Minibinder substitutions against 6,7-dimethyl-8-ribityllumazine synthase

The target was bacterial 6,7-dimethyl-8-ribityllumazine synthase.

Target sequence: MYREINRTQVPQDIAKDFKIAVVYASWHPEIIDKLIEGAKSTAIEANVPEENLQYFQVAGSYEIPQMVECLARSQTYAAIVPLGCVVQGRTNHFDLICNMLSTSLDQIGRKHAVAVSFGIVTAKDMDQAISRADGTKGNKGQEAMNAALSLAVSMKSAQ

Starting binder: MTPAEEAHEFFLEHGFDDLAAELEAAVANHPELFENLDDIEKATEVMTKREFLIFLLVRALVKAKDEEQRLDTAEFYRDFAAKQ

Structure prediction before any mutation:
Amino acid sequence: MYREINRTQVPQDIAKDFKIAVVYASWHPEIIDKLIEGAKSTAIEANVPEENLQYFQVAGSYEIPQMVECLARSQTYAAIVPLGCVVQGRTNHFDLICNMLSTSLDQIGRKHAVAVSFGIVTAKDMDQAISRADGTKGNKGQEAMNAALSLAVSMKSAQ
Amino acid sequence: MTPAEEAHEFFLEHGFDDLAAELEAAVANHPELFENLDDIEKATEVMTKREFLIFLLVRALVKAKDEEQRLDTAEFYRDFAAKQ
């Protein structure tokens, strides 16, 4: 159930030392702000110090993979949480863009052995996009942060 | 040089001849959009899928931090485009 996230319990004594990069796009600021708040609240609940959350703004969802790769190459962050929004009604190449974003982010995380989640809302219209961020069908930012933290803990244990 | 001209030289220098050829064709079809890379909404509206991918690649090359990122980005787009 994507709308109702069963949060994986993150060991809080491990997450307290995590540095997390949050990469967010500027388009659709009302939606992005909600995704950021969902991600931030999730990290704080998992005992990540607020000062360990670093935020990086990019112009649009198309710039997210490049920023994520720069951050992954640094090996500074336990996880990177990309937040964006792609609405089909505004984008003629919707499927192409969504596939490009997911493929690129997956490859970056694998290449650099860094937890990279997928917090980009992909929606047919603005109402659907809003519902993915405002709590009515969950919060994609919360989901993405929880996934990133869970993966980062697992990857640290496997070392 | 324009970003498209810089990208074209980069493609030829590093053996991305297929991307260089696609860029030439895309620029010939949409010269004004390649002068100002910021009008994504118009680009997605008027460009074909492959033209739009090369447009996004040129944008990414302009914003790349270093040559390693430019190479990785070009390889990603070439491989991704081949599967579309």

All structures and binding outcomes were computed predictions, not measurements.

Round 1. The threonine 48 to isoleucine variant was predicted to bind far less tightly than the starting design. Binder Thr48, in a loop, had only grazed target His93, and the variant could not be placed reliably on the target. So faint a contact did not explain the loss, though the threonine hydroxyl may have helped shape the loop.

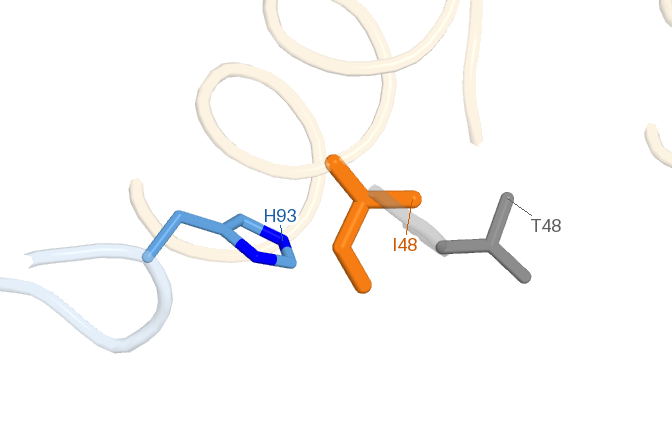
Threonine 48 to isoleucine, overlaid on the earlier pose near His93, with the old side chain gray, the new one orange and target residues blue. Each close-up shows one of several predicted models, with close polar atoms joined by dashes; the text counts only contacts that most of the models share.

Round 2. With phenylalanine 52 changed to leucine, the binder was predicted to bind better, and this became the running best. In helix 5, Phe52 had rested against target Tyr62, His93 and Ile97, and leucine kept only His93 and Ile97. Binder Thr44 also lost its backbone hydrogen bond to target Asn92. These losses did not explain the gain, but a smaller hydrophobic side chain may have fitted more comfortably.

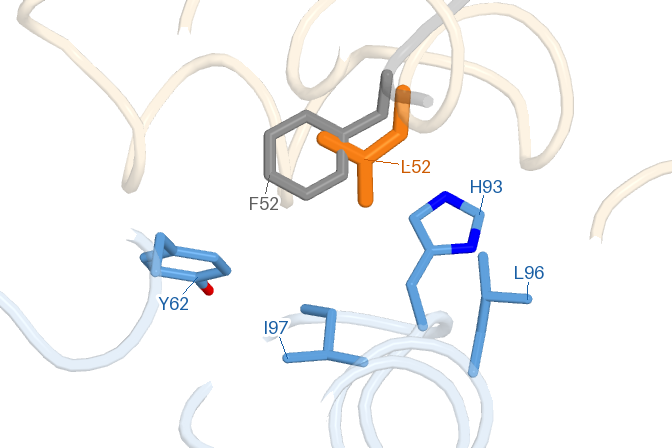
Phenylalanine 52 to leucine, with target Tyr62, His93, Leu96 and Ile97.

Round 3. After lysine 63 to serine and aspartate 72 to asparagine, the binder showed a predicted gain in affinity, and both were carried into the running best. Ser63, in helix 5, gave up lysine's salt bridge to target Glu63 and only brushed target Gln66. In helix 6, Asp72 had paired with target Lys111 but sat near the like-charged target Glu69, whereas neutral Asn72 hydrogen-bonded to both. Binder Ala60 and Thr73 gained contacts with target Gln66, while binder Leu56 left target Met100. Relief of charge repulsion was a plausible cause, but neither substitution was tested alone.

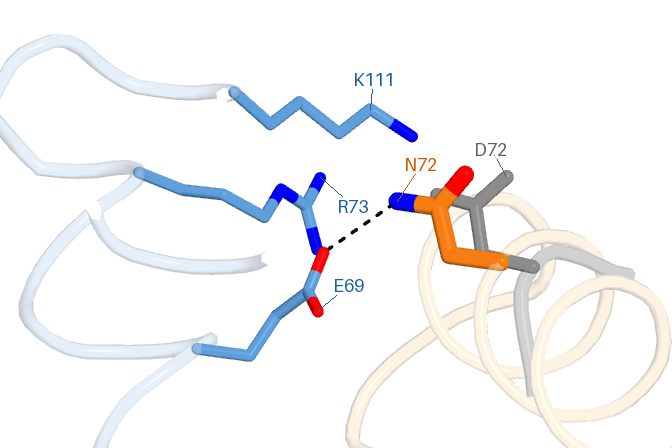
Aspartate 72 to asparagine, with target Glu69, Arg73 and Lys111.

Round 4. My read on glutamate 45 to methionine with lysine 65 to glutamine was probably no real difference in predicted affinity, so the running best stood. Met45, in helix 4, still lay against target Arg90 but could not form glutamate's salt bridge. In the loop, Gln65 touched target Cys70 as lysine had. Packing may have mattered more than charge at these sites, unless opposing effects cancelled.

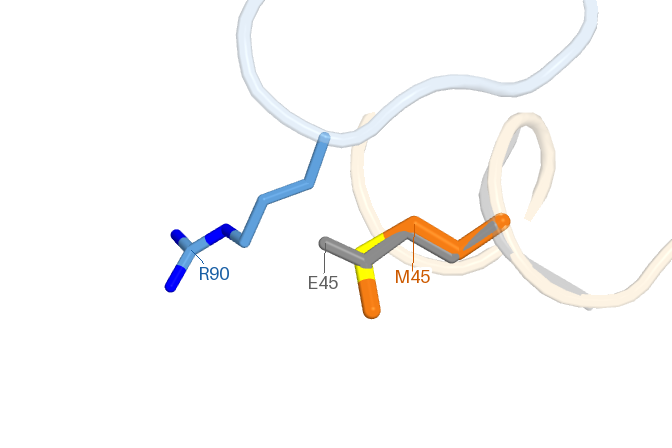
Glutamate 45 to methionine, with target Arg90.

Round 5. The variant combining lysine 49 to arginine and serine 63 to glutamate was predicted to bind far less tightly than the running best. In helix 5, Lys49 had leaned on target Leu96 and Ser63 had skimmed target Gln66. No dependable complex emerged for the variant. Arginine's broader tip may have fitted poorly, or the new glutamate may have been repelled by target Glu63, the former partner of binder Lys63.

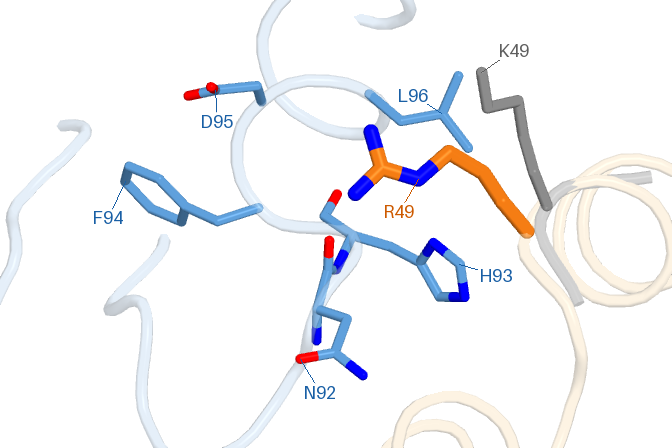
Lysine 49 to arginine, overlaid on the earlier pose beside target Asn92 through Leu96.

Round 6. As for tyrosine 77 to valine, the binder ended up with much worse predicted binding. Tyr77, in helix 6, had covered target Met100, and the variant's placement was uncertain. Valine probably lacked the ring's reach, and its branching near the backbone is less favorable in a helix.

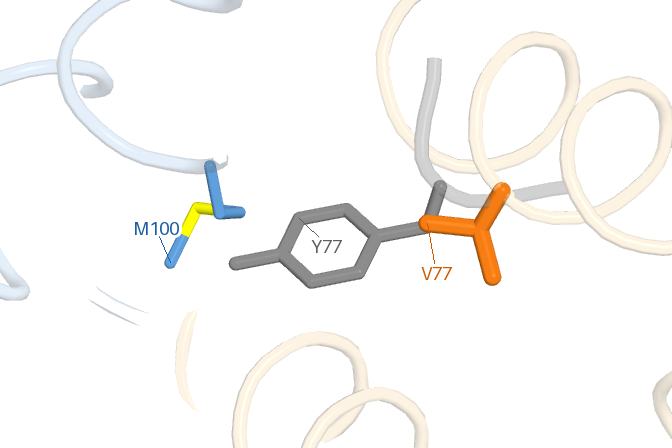
Tyrosine 77 to valine, overlaid on the earlier pose with target Met100.

Round 7. After glutamine 69 to glutamate, the binder showed a large predicted loss in affinity. Gln69, in helix 6, had hydrogen-bonded to the backbone of target Gln66. Glutamate formed a salt bridge with target Arg73 instead, and binder Thr73 lost its own bond to Gln66. Farther away, binder Thr44 moved its backbone bond from target Thr91 to Asn92, which binder Glu45 also engaged. A carboxylate cannot donate a hydrogen bond as an amide does, and the salt bridge apparently did not compensate.

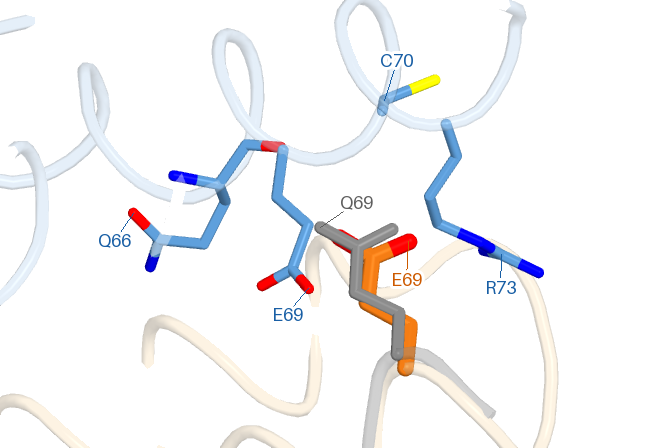
Glutamine 69 to glutamate, with target Gln66, Glu69, Cys70 and Arg73.

Round 8. My read on phenylalanine 80 to serine was a steep drop in predicted affinity. From helix 6, Phe80 had spread across target Leu96, Asn99, Met100 and Thr103. The variant had no trustworthy binding orientation, probably because small, polar serine could not cover this partly hydrophobic patch.

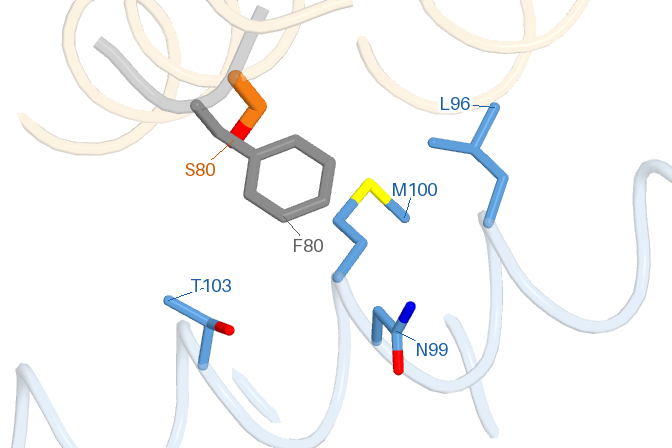
Phenylalanine 80 to serine, with target Leu96, Asn99, Met100 and Thr103.

Round 9. The variant with aspartate 66 to glutamate and phenylalanine 80 to arginine was predicted to bind far less tightly than the running best. Binder Asp66, in a loop, had formed a salt bridge with target Arg73, but the new contacts could not be modelled reliably. Glutamate preserved the charge, whereas arginine replaced a nonpolar ring with a charged group. Round 8 made position 80 the likelier cause, without clearing position 66.

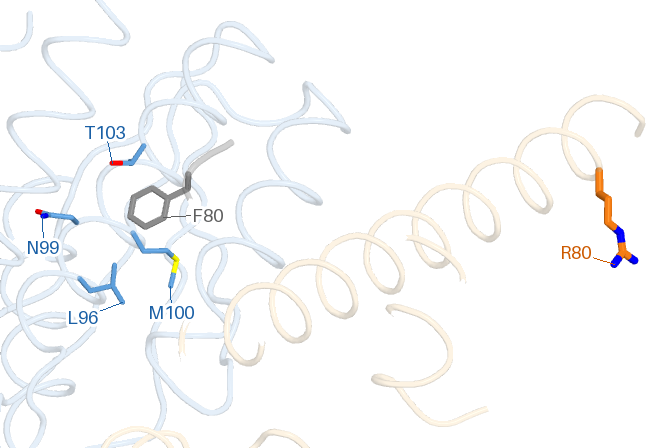
Phenylalanine 80 to arginine, overlaid on the earlier pose with target Leu96, Asn99, Met100 and Thr103.

Round 10. With leucine 52 to isoleucine and phenylalanine 80 to histidine, the binder ended up far worse in predicted binding. Again no convincing complex formed. Isoleucine branches closer to the backbone and may have disturbed leucine's fit against target His93 and Ile97. Histidine kept a ring near target Leu96 and Met100, but a smaller, more polar one. Either substitution could have been responsible.

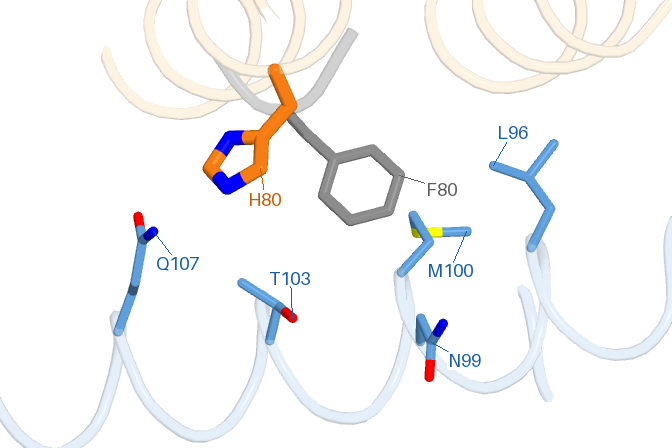
Phenylalanine 80 to histidine, overlaid on the earlier pose with target Leu96, Asn99, Met100, Thr103 and Gln107.

Round 11. After aspartate 66 to proline, the binder showed a predicted loss in affinity. The salt bridge to target Arg73 dwindled to a glancing touch. Binder Lys65 left target Cys70 and binder Ala60 lost its backbone bond to target Gln66, although binder Ser63 and Gln69 gained contacts with that glutamine. Proline removed the charge and probably also reshaped the loop.

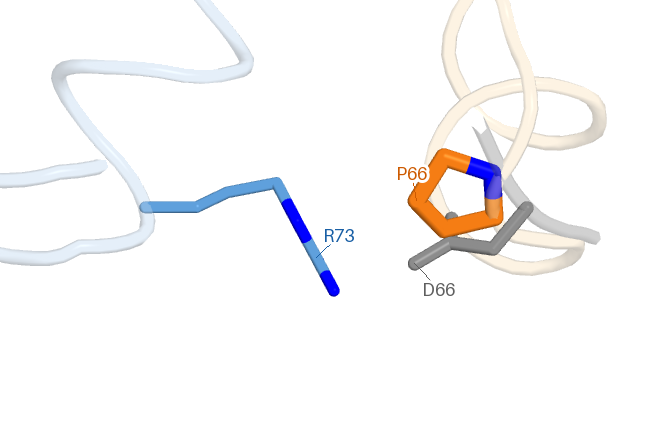
Aspartate 66 to proline, with target Arg73.

Round 12. My read on phenylalanine 76 to leucine was a large loss in predicted affinity. Phe76, in helix 6, had lain across target Met100, Thr103, Ser104 and Gln107. Leucine retained only Gln107 and picked up Ile108, while binder Thr73 lost its hydrogen bond to target Gln66. Hydrophobicity alone seemed insufficient without the ring's breadth.

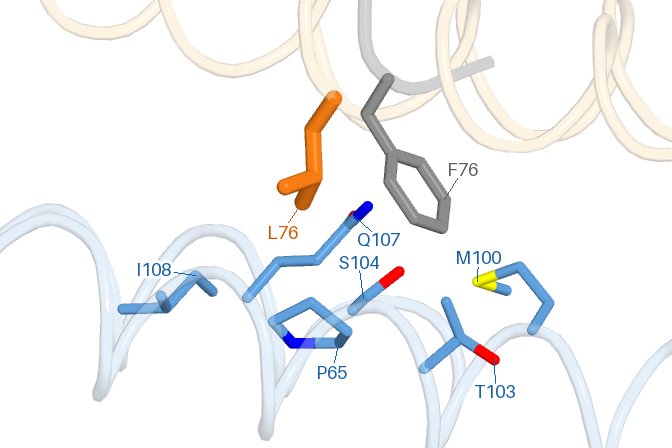
Phenylalanine 76 to leucine, with target Met100, Thr103, Ser104, Gln107 and Ile108.

Round 13. The variant with lysine 65 to proline and glutamine 69 to glutamate was predicted to bind less tightly than the running best. Pro65 maintained contact with target Cys70. The new glutamate again traded the backbone bond to target Gln66 for a salt bridge with target Arg73, and sat near the like-charged target Glu69. Binder Asn72 and Thr73 lost their bonds to target Glu69 and Gln66, respectively, though binder Leu56 regained target Met100. The loss was milder than in round 7, so proline may have offset some harm, but the contacts did not show how.

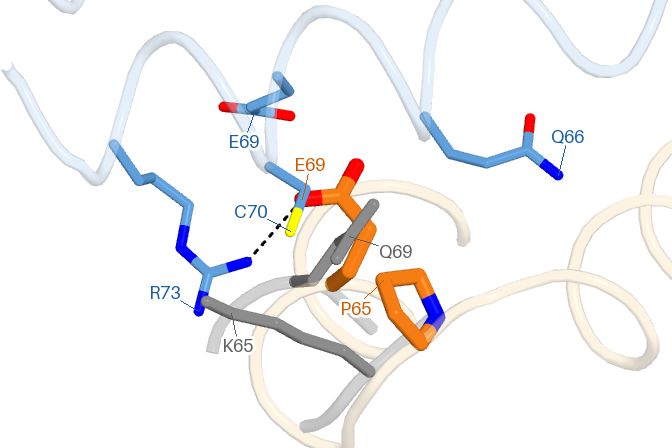
Glutamine 69 to glutamate and lysine 65 to proline, with target Gln66, Glu69, Cys70 and Arg73.

Round 14. As for phenylalanine 76 to threonine, the binder ended up with worse predicted binding. Thr76 scarcely reached target Ser104 and Gln107 and, like leucine, abandoned Met100 and Thr103, again suggesting that the broad ring mattered. Binder Ala60 lost its backbone bond to target Gln66, and contacts with target Thr91 and Asn92 rearranged. Why threonine cost less than leucine remained unclear.

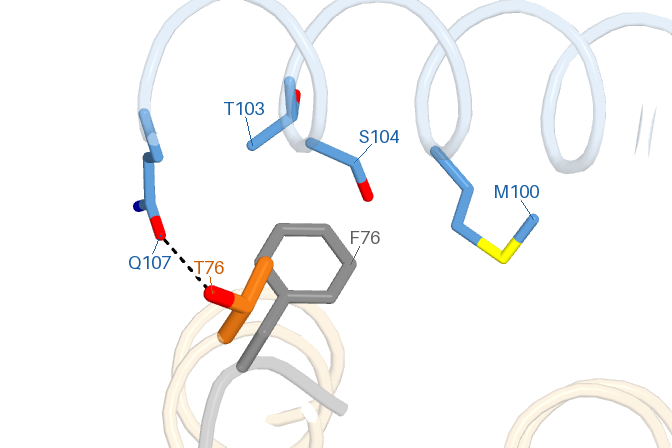
Phenylalanine 76 to threonine, with target Met100, Thr103, Ser104 and Gln107.

Round 15. After threonine 44 to aspartate and alanine 64 to isoleucine, the binder showed a large predicted loss in affinity. In helix 4, Thr44 had made a backbone bond to target Thr91, while Asp44 bonded to Thr91, Asn92 and His93. Ile64, in the loop, only grazed target Gln66, as alanine had. However, the binder lost the Glu45 salt bridge to target Arg90, the Leu52 contact with target Ile97 and the Ala60 backbone bond to target Gln66. Either substitution may have shifted the binder at a cost that outweighed the new bonds.

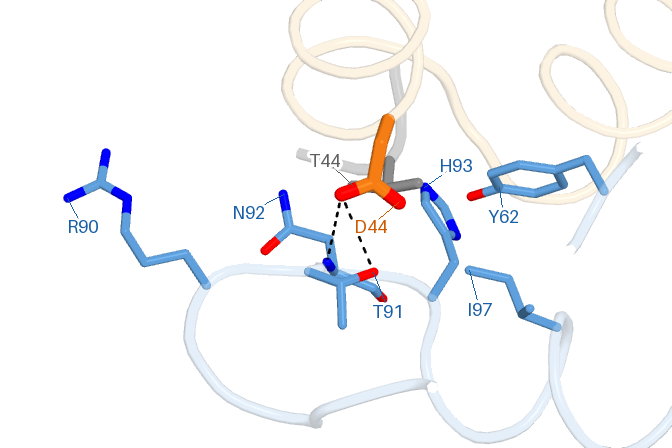
Threonine 44 to aspartate, with target Tyr62, Arg90, Thr91, Asn92, His93 and Ile97.

The best design overall came from round 3 and carried phenylalanine 52 to leucine, lysine 63 to serine and aspartate 72 to asparagine. Its interface was modelled with confidence, and it was predicted to bind better than the start.

Final binder: MTPAEEAHEFFLEHGFDDLAAELEAAVANHPELFENLDDIEKATEVMTKRELLIFLLVRALVSAKDEEQRLNTAEFYRDFAAKQ

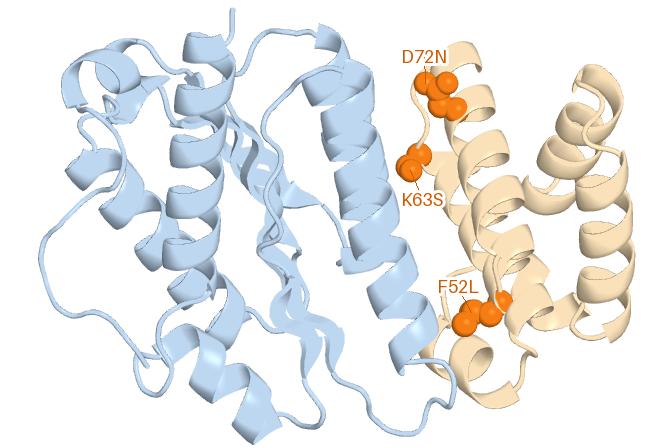
The final complex, with the target pale blue, the binder pale orange and side chains that differ from the start as orange spheres.

The predictions favored broad aromatic cover of the target helix around Met100, supplied by binder Phe76, Tyr77 and Phe80. Every variant that replaced one of these with something smaller or more polar fared worse. Binder position 52, against target His93 and Ile97, preferred leucine to phenylalanine, and binder Thr48 was better left in its loop than replaced with isoleucine.

On the polar side, the predictions favored a hydrogen-bond donor, binder Gln69, for the backbone of target Gln66, and an acid, binder Asp66, for target Arg73. Neutral binder Asn72 appeared to suit target Glu69 and Lys111, though it was tested only with Ser63. Binder positions 45 and 65 looked more tolerant. The changes to avoid were loss of the aromatic rings, proline at binder position 66, acidic side chains near target Glu69, and new polar bonds gained at the expense of the existing fit.